# Side-chain changes in a minibinder against a PUM-HD domain-containing protein

The helical site on this PUM-HD domain-containing protein posed a problem of mixed chemistry. Its leucine, valine and isoleucine side chains lay among arginines, histidines, glutamines and a tyrosine, so a binder had to cover nonpolar surface while leaving polar groups with either water or a new partner.

Target sequence: MQVCNLSTHPYGCRVIQRVLEHCTAEQKRPVLDQLHLHIRALIVDQYGNYVIQHVIEHGSADDRNRIVKEIQGEVLQFAQHKFASNVIEKCLTSGEPHHKSALITEVCGGPNDTSTPLLAMMKDQFANYVVQKMLDVADSAHRKKMMLAIKPHIPALRKYNYGKHIIRIVITGNPGN

Starting minibinder, 69 residues: ESEAARRFFRMAKLLVEGPLSPEEFKRLLPRIFRALQRLIRGDDDEEDEEDEEEIRRLERRRDREEDDD

Structure prediction before any mutation:
């Protein structure tokens, strides 16, 4: 409770960040344990989201895995959030390859889905940047899967300012990148 | 608010608002960390005279921005 309150405080969040940057792994453990109890509340907070991003950068592989697990299953909802979208982007840039794969696979949907999260994300003021980041970090197989999932929706997306950059990537992009 | 919480936020304010020298940062960080551990454990009302003296020293230095050698 106290660590969560501090992580959402303008001064407290800075202390937590300095602890994550400078303390030993053993010193950080009680702080990290408390942060992990409140990940969902922190990632939507104006200060807390930066604390979770610091955990992704300075924590262990297990810390990153626990954060990604809290996001899995709800990528669409968090990607549409002003602050949580930044945490997803950090997972994509600083996460493990299997974490990136899991997040990308979730938004591509199943083979028989008639509606996928990708379309909703591409129309959204925050989530469209998450889609762009996914395209940037995806391996060639996942990038191709995303491009094939996006392609049928291009006519609908031309009307949105948020979709224009994604459309350019898909039209000109080479899945063999 | 407990005395421990007030002391913690005084240290946090010093961290945010001052420039701290590298030596001051090295001294302050362990004290902030111990204060944080006390809050996590629920022993946040324990007084620490050494922490209080260090906080006052840093606060006085910040308040005296002038050098009158």
């Amino acid at each position: 409770m106290q660590v969560c309150n501090l992580s959402t405080h303008p001064y407290g969040c800075r202390v937590i960040q300095r602890v994550l940057e400078h303390c030993t792994a053993e010193q950080k453990r009680p702080v990290l344990d408390q942060l992990h109890l409140h990940i969902r509340a922190l990632i939507v907070d104006q200060y807390g989201n930066y604390v979770i991003q610091h955990v992704i950068e300075h924590g262990s592989a297990d810390d990153r895995n626990r954060i990604v697990k809290e996001i899995q299953g709800e990528v669409l909802q968090f990607a549409q959030h002003k602050f949580a979208s930044n945490v997803i982007e950090k997972c994509l840039t600083s996460g493990e390859p299997h974490h990136k794969s899991a997040l990308i696979t979730e938004v591509c949907g199943g083979p028989n889905d008639t509606s996928t999260p990708l379309l909703a994300m591409m129309k959204d003021q925050f989530a469209n940047y998450v889609v762009q980041k996914m395209l940037d970090v995806a391996d060639s197989a996942h990038r191709k899967k995303m491009m094939l999932a996006i392609k049928p929706h291009i006519p609908a997306l031309r009307k949105y300012n948020y979709g224009k950059h994604i459309i350019r990537i898909v039209i000109t992009g080479n899945p063999g990148n | 608010e407990s005395e421990a919480a007030r002391r913690f936020f005084r240290m946090a304010k010093l961290l945010v608002e001052g420039p701290l020298s590298p030596e001051e940062f090295k001294r302050l960080l362990p004290r902030i960390f111990r204060a944080l551990q006390r809050l996590i454990r629920g022993d946040d009302d324990e007084e620490d005279e050494e922490d209080e003296e260090e906080i006052r020293r840093l606060e006085r230095r910040r308040d005296r921005e002038e050098d009158d050698d």

The binder met the site with the first two of its three helices. In each trial, a script applied mutations to the best design so far, called the current lead. All structures and changes in binding were computed rather than measured in the laboratory. Residues below belong to the binder unless assigned to the target.

## Trial 1: Ala5→Val

Ala5, early in helix 1, had no lasting contact with the target. For the Ala5→Val variant, the predicted affinity improved, and it became the current lead. Valine made no persistent contact either, so the contacts did not explain the gain.

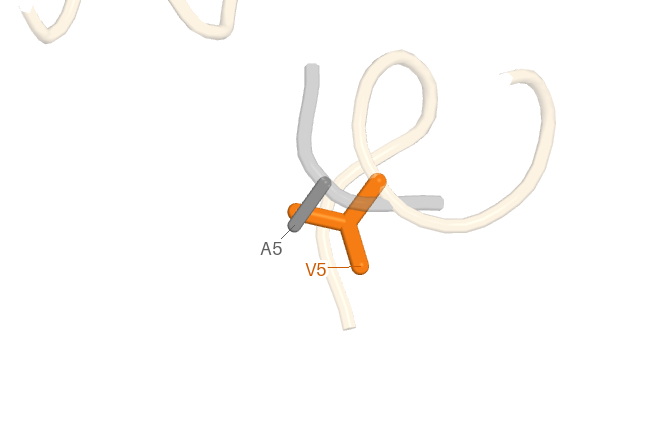
Ala5→Val is shown with the old side chain in gray and the new in orange; target residues, blue in the close-ups, are too distant to appear here. Throughout, dashed lines are the polar contacts of just the one model drawn; some don't hold up in repeat predictions, and the text doesn't count them.

## Trial 2: Phe9→Tyr/Leu39→Ile

Phe9 in helix 1 rested against target Leu6 and His9, while Leu39 in helix 2 only grazed target Gln2. After Phe9→Tyr/Leu39→Ile, the binder was predicted to bind much more tightly, and both mutations were carried forward.

Tyr9 kept the same partners, and Ile39 settled against target Gln2 and Leu6. Elsewhere, Phe8 gained target Gly12 and Ile16, Leu29 reached target Cys23, and Phe33 lost target Val19 and Cys23. The helices may have seated better on the nonpolar surface, but neither mutation could be credited alone.

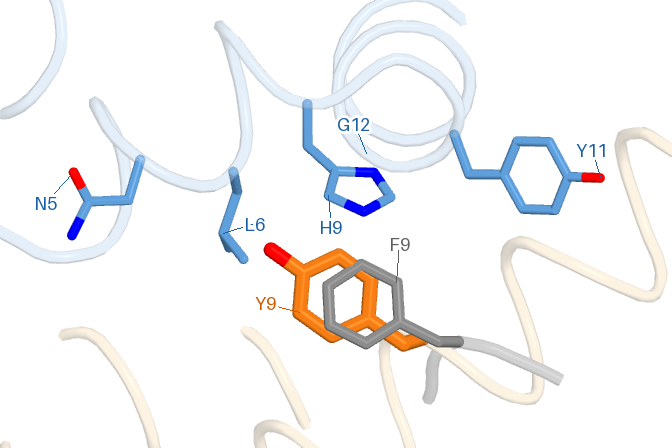
Phe9→Tyr is shown with target Asn5, Leu6, His9, Tyr11 and Gly12.

## Trial 3: Phe8→Leu/Phe33→Asn

Phe8 in helix 1 lay among target Leu6, Gly12, Val15 and Ile16, and Phe33 in helix 2 touched target Gln27. Variant Phe8→Leu/Phe33→Asn, modelled against the target, showed a large loss in affinity and was dropped.

The variant could not be placed reliably, leaving its contacts unknown. Glycine leaves a hollow on a helix surface, which leucine might fill less fully than a phenyl ring, although the smaller, polar Asn33 could also have been responsible.

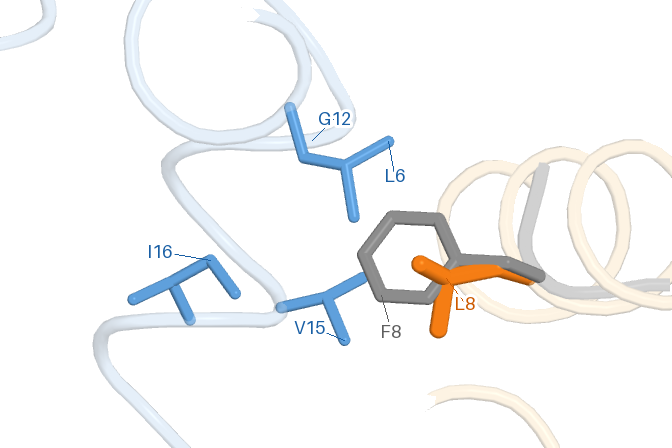
Phe8→Leu is overlaid on the earlier design's pose, with target Leu6, Gly12, Val15 and Ile16.

## Trial 4: Ala12→Ile/Lys13→Trp

Ala12 and Lys13, neighbors in helix 1, both leaned on target Tyr11. If tested, Ala12→Ile/Lys13→Trp would be expected to come out far behind the current lead, which was retained.

No dependable binding arrangement emerged. Both mutations added bulk beside the same target ring, and either may have held helix 1 away from the surface.

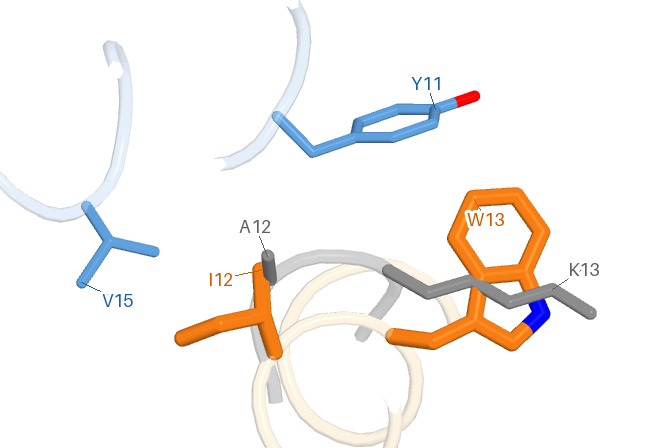
Ala12→Ile/Lys13→Trp is shown with target Tyr11 and Val15.

## Trial 5: Phe33→Tyr/Glu66→Gln

Phe33 lay against target Gln27, whereas Glu66 in helix 3 had no regular partner on the target. For the Phe33→Tyr/Glu66→Gln variant, the computed affinity declined, and neither mutation was kept.

Tyr33 still touched target Gln27, and Gln66 remained unengaged. The contacts did not reveal why adding a hydroxyl and removing a negative charge was unfavorable.

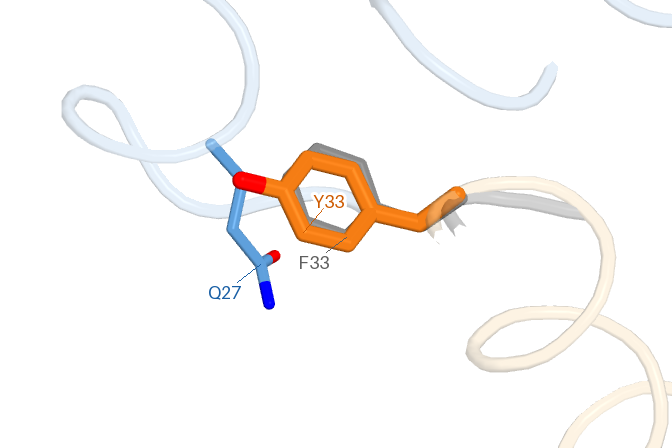
Phe33→Tyr is shown beside target Gln27.

## Trial 6: Phe25→Arg/Gln37→Met

In helix 2, Phe25 contacted target Arg18 and His22, while Gln37 had no stable contact. After Phe25→Arg/Gln37→Met, the binder was predicted to bind about as before, so the current lead stayed.

Arg25 did not hold on to the target, and Leu15 lost target Val15. However, Met37 and Arg41 both reached target Pro30, and Leu29 gained target Val19. New packing along helix 2 may have offset the loss of the ring.

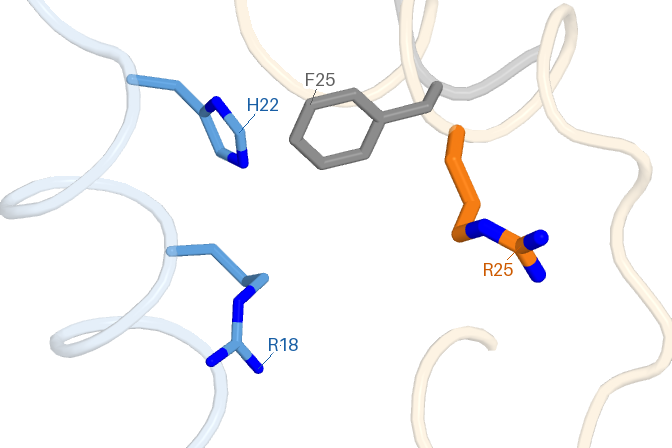
Phe25→Arg is shown with target Arg18 and His22.

## Trial 7: Ala12→Tyr/Phe33→Thr

The methyl group of Ala12 met target Tyr11, and the ring of Phe33 met target Gln27. Variant Ala12→Tyr/Phe33→Thr showed a large loss in predicted affinity and was discarded.

Its position on the target was uncertain. As in trial 4, a larger residue 12 may have crowded a close approach between helices, but the loss of the ring at position 33 confounded that reading.

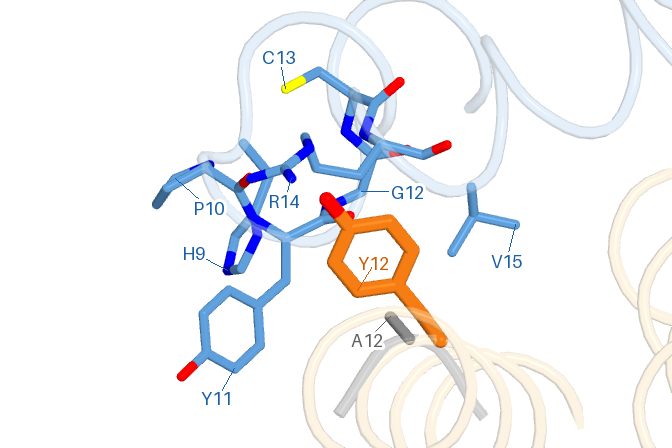
Ala12→Tyr is overlaid on the earlier design's pose, with the target stretch from His9 to Val15.

## Trial 8: Phe8→Leu/Ala12→Tyr

Phe8 covered the patch around target Gly12, and Ala12, a helical turn away, touched target Tyr11. If tested, Phe8→Leu/Ala12→Tyr would be expected to fall far behind the current lead, and it was not kept.

The modelled complex was too uncertain to yield contacts. A ring at position 12 apparently could not substitute for one at position 8. Each mutation had appeared in another poor variant, but neither had been tried alone.

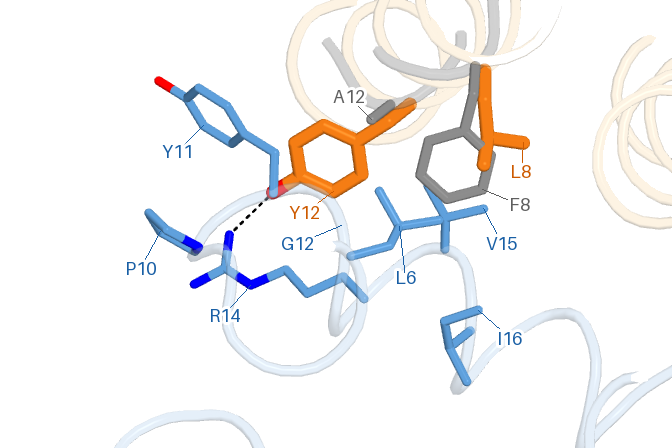
Phe8→Leu/Ala12→Tyr is shown with target residues including Leu6, Tyr11, Gly12, Val15 and Ile16.

## Trial 9: Phe33→Tyr

Phe33, resting on target Gln27, was here mutated alone. For the Phe33→Tyr variant, the predicted affinity declined, and the current lead was unchanged.

The contact with target Gln27 persisted and offered no explanation. Tyr33 was nevertheless sufficient to account for the decline in trial 5. One possibility was that its hydroxyl gave up some hydration without finding a hydrogen-bond partner.

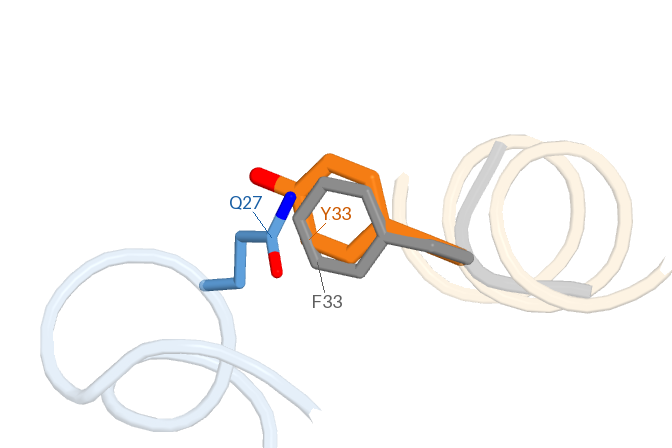
Phe33→Tyr is shown with target Gln27.

## Trial 10: Val5→Thr/Leu36→Gln

Val5 had no consistent target partner, while Leu36 in helix 2 sat against target Ile16 and Val19. After Val5→Thr/Leu36→Gln, the binder was predicted to bind far more loosely, and the pair was rejected.

No trustworthy placement was found. An amide facing hydrocarbon side chains would shed water without replacing its hydrogen bonds, making Gln36 a plausible cause. Thr5 could not be cleared, since position 5 had mattered in trial 1 without lasting contact.

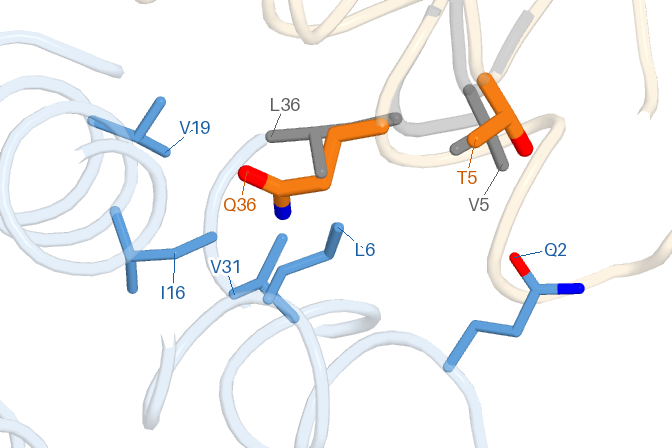
Val5→Thr/Leu36→Gln is overlaid on the earlier design's pose, with target Gln2, Leu6, Ile16, Val19 and Val31.

## Trial 11: Phe33→Ala/Ile39→Pro

Phe33 touched target Gln27, and Ile39 touched target Gln2 and Leu6. Variant Phe33→Ala/Ile39→Pro, modelled against the target, showed a steep loss in affinity and was set aside.

Its binding geometry was unresolved. Alanine removed a ring, while proline, which lacks a backbone amide hydrogen, may have distorted helix 2. Either could have disrupted the interface.

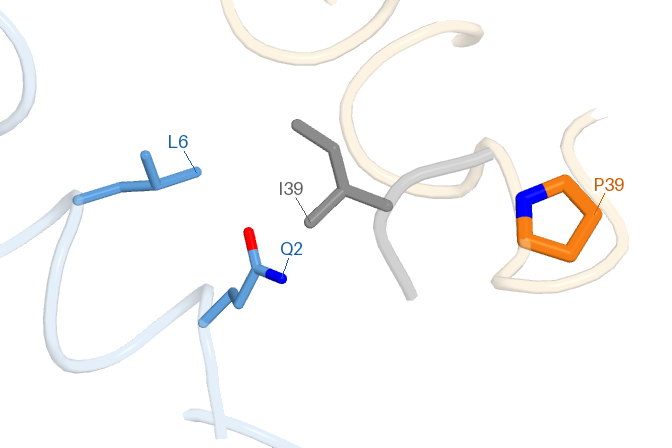
Ile39→Pro is overlaid on the earlier design's pose, with target Gln2 and Leu6.

## Trial 12: Leu36→Trp/Ile39→Phe

Leu36 faced target Ile16 and Val19, with Ile39 a turn further along against target Gln2 and Leu6. If tested, Leu36→Trp/Ile39→Phe would be expected to trail the current lead by a wide margin, so it was not adopted.

The new rings could not be located with confidence. Both mutations preserved hydrophobicity but added volume, suggesting that this part of the interface had limited room.

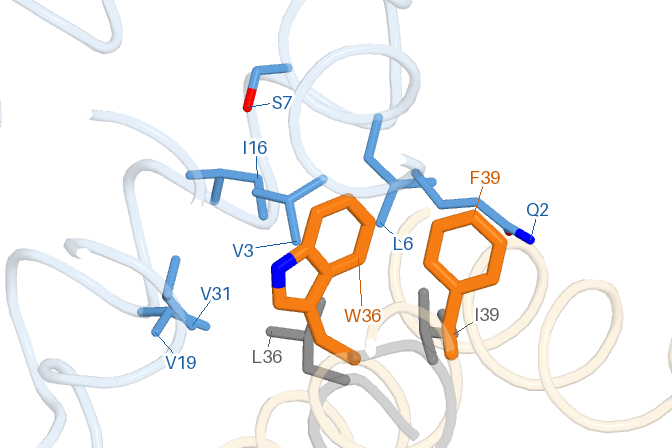
Leu36→Trp/Ile39→Phe is overlaid on the earlier design's pose, with target residues including Gln2, Leu6, Ile16 and Val19.

## Trial 13: Phe25→Arg/Phe33→Tyr

Phe25 lay against target Arg18 and His22, and Phe33 against target Gln27. For the Phe25→Arg/Phe33→Tyr variant, the computed affinity declined sharply, and the current lead remained.

Arg25 again found no lasting partner, while Tyr33 stayed on target Gln27. Ala12 gained target Val15 and Leu29 gained target Val19, but packing was lost between Glu17 and target Tyr11 and between Ile40 and target Gln34. The decline exceeded that of Tyr33 alone, implying a cost for Arg25, perhaps from lost ring contacts or repulsion by target Arg18. Met37 may have masked that cost in trial 6.

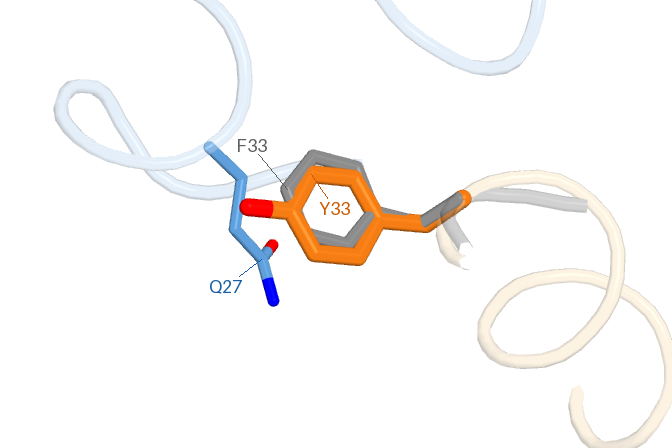
Phe33→Tyr is shown next to target Gln27.

## Trial 14: Leu15→Tyr/Phe33→Tyr

Leu15 in helix 1 contacted target Val15, and Phe33 contacted target Gln27. After Leu15→Tyr/Phe33→Tyr, the binder was predicted to bind more tightly, and this variant became the current lead.

Tyr15 lay along target Arg14 and Arg18 and hydrogen-bonded to the latter. Tyr33 kept its contact and now also hydrogen-bonded to the backbone of target Gln27. Phe25 exchanged target His22 for target Val15, Lys26 picked up that histidine, and Leu29 lost target Cys23.

Because Tyr33 alone had been unfavorable, the comparison with trial 9 pointed to Tyr15 as the cause of the reversal. Tyrosine probably suited the arginines by offering both a flat ring and a hydrogen-bond acceptor. Whether Tyr33 itself helped in this setting was not established.

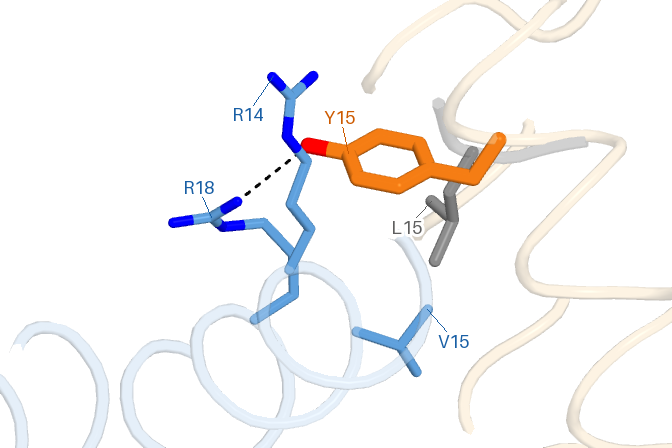
Leu15→Tyr is shown with target Arg14, Val15 and Arg18.

## Trial 15: Leu29→Phe

Leu29 in helix 2 rested on target His22. Variant Leu29→Phe, modelled against the target, showed a large loss in affinity and was not retained.

Phe29 spread across target Arg18, Val19, His22 and Cys23, while Tyr15 gained target Val15 and Phe25 regained target His22. However, the hydrogen bond from Tyr15 to target Arg18 disappeared, Phe25 left target Val15, and Lys26 left target His22. The larger ring probably displaced interactions worth more than those it added.

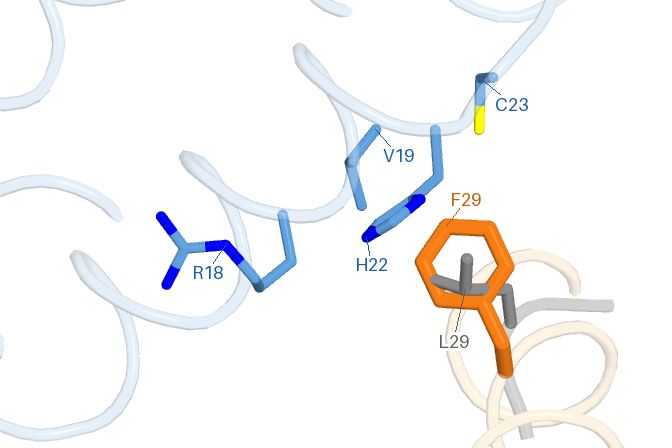
Leu29→Phe is shown with target Arg18, Val19, His22 and Cys23.

## The resulting design: Ala5→Val/Phe9→Tyr/Leu15→Tyr/Phe33→Tyr/Leu39→Ile

The best design overall came from trial 14 and included the mutations of trials 1 and 2. It was predicted to bind far better than the starting design, with a confidently modelled interface.

Final sequence: ESEAVRRFYRMAKLYVEGPLSPEEFKRLLPRIYRALQRIIRGDDDEEDEEDEEEIRRLERRRDREEDDD

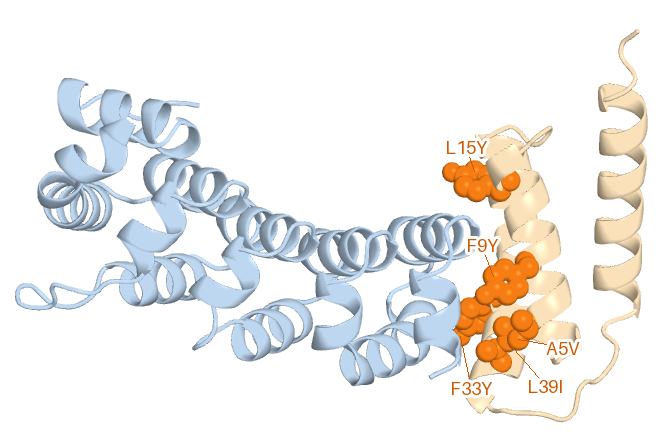
The whole final complex is shown with the target in pale blue, the binder in pale orange and the side chains that differ from the start as orange spheres.

## What the predictions favored for this target

The predictions favored a closely fitted nonpolar center. Aromatic Phe8 and aliphatic Ile32 and Leu36 covered the surface formed by target Leu6, Gly12, Val15, Ile16 and Val19. Ile39 and Ile40 extended the aliphatic face toward target Gln2, Val3 and Val31, while a small Ala12, with Lys13 and Val16, accommodated target Tyr11.

Around that center, they favored rings and paired polar groups: Tyr9 beside target His9, Tyr15 and Phe25 against target Arg18, and Glu17 hydrogen-bonded to target Tyr11. Tyr33 appeared in an improved design only alongside Tyr15, when it bonded to the target backbone. Valine was preferred to alanine at position 5 for reasons the contacts did not show.

The clearest changes to avoid were phenylalanine at position 29, tyrosine at 33 on its own, and uncompensated arginine at 25. Paired mutations also argued, less specifically, against shrinking residues 8 or 33, enlarging 12 or 13, making 36 polar, placing aromatic rings at 36 and 39, or introducing proline at 39. Predicted binding appeared to depend more on side chains of suitable size, and on partnered polar groups, than on broader contact alone.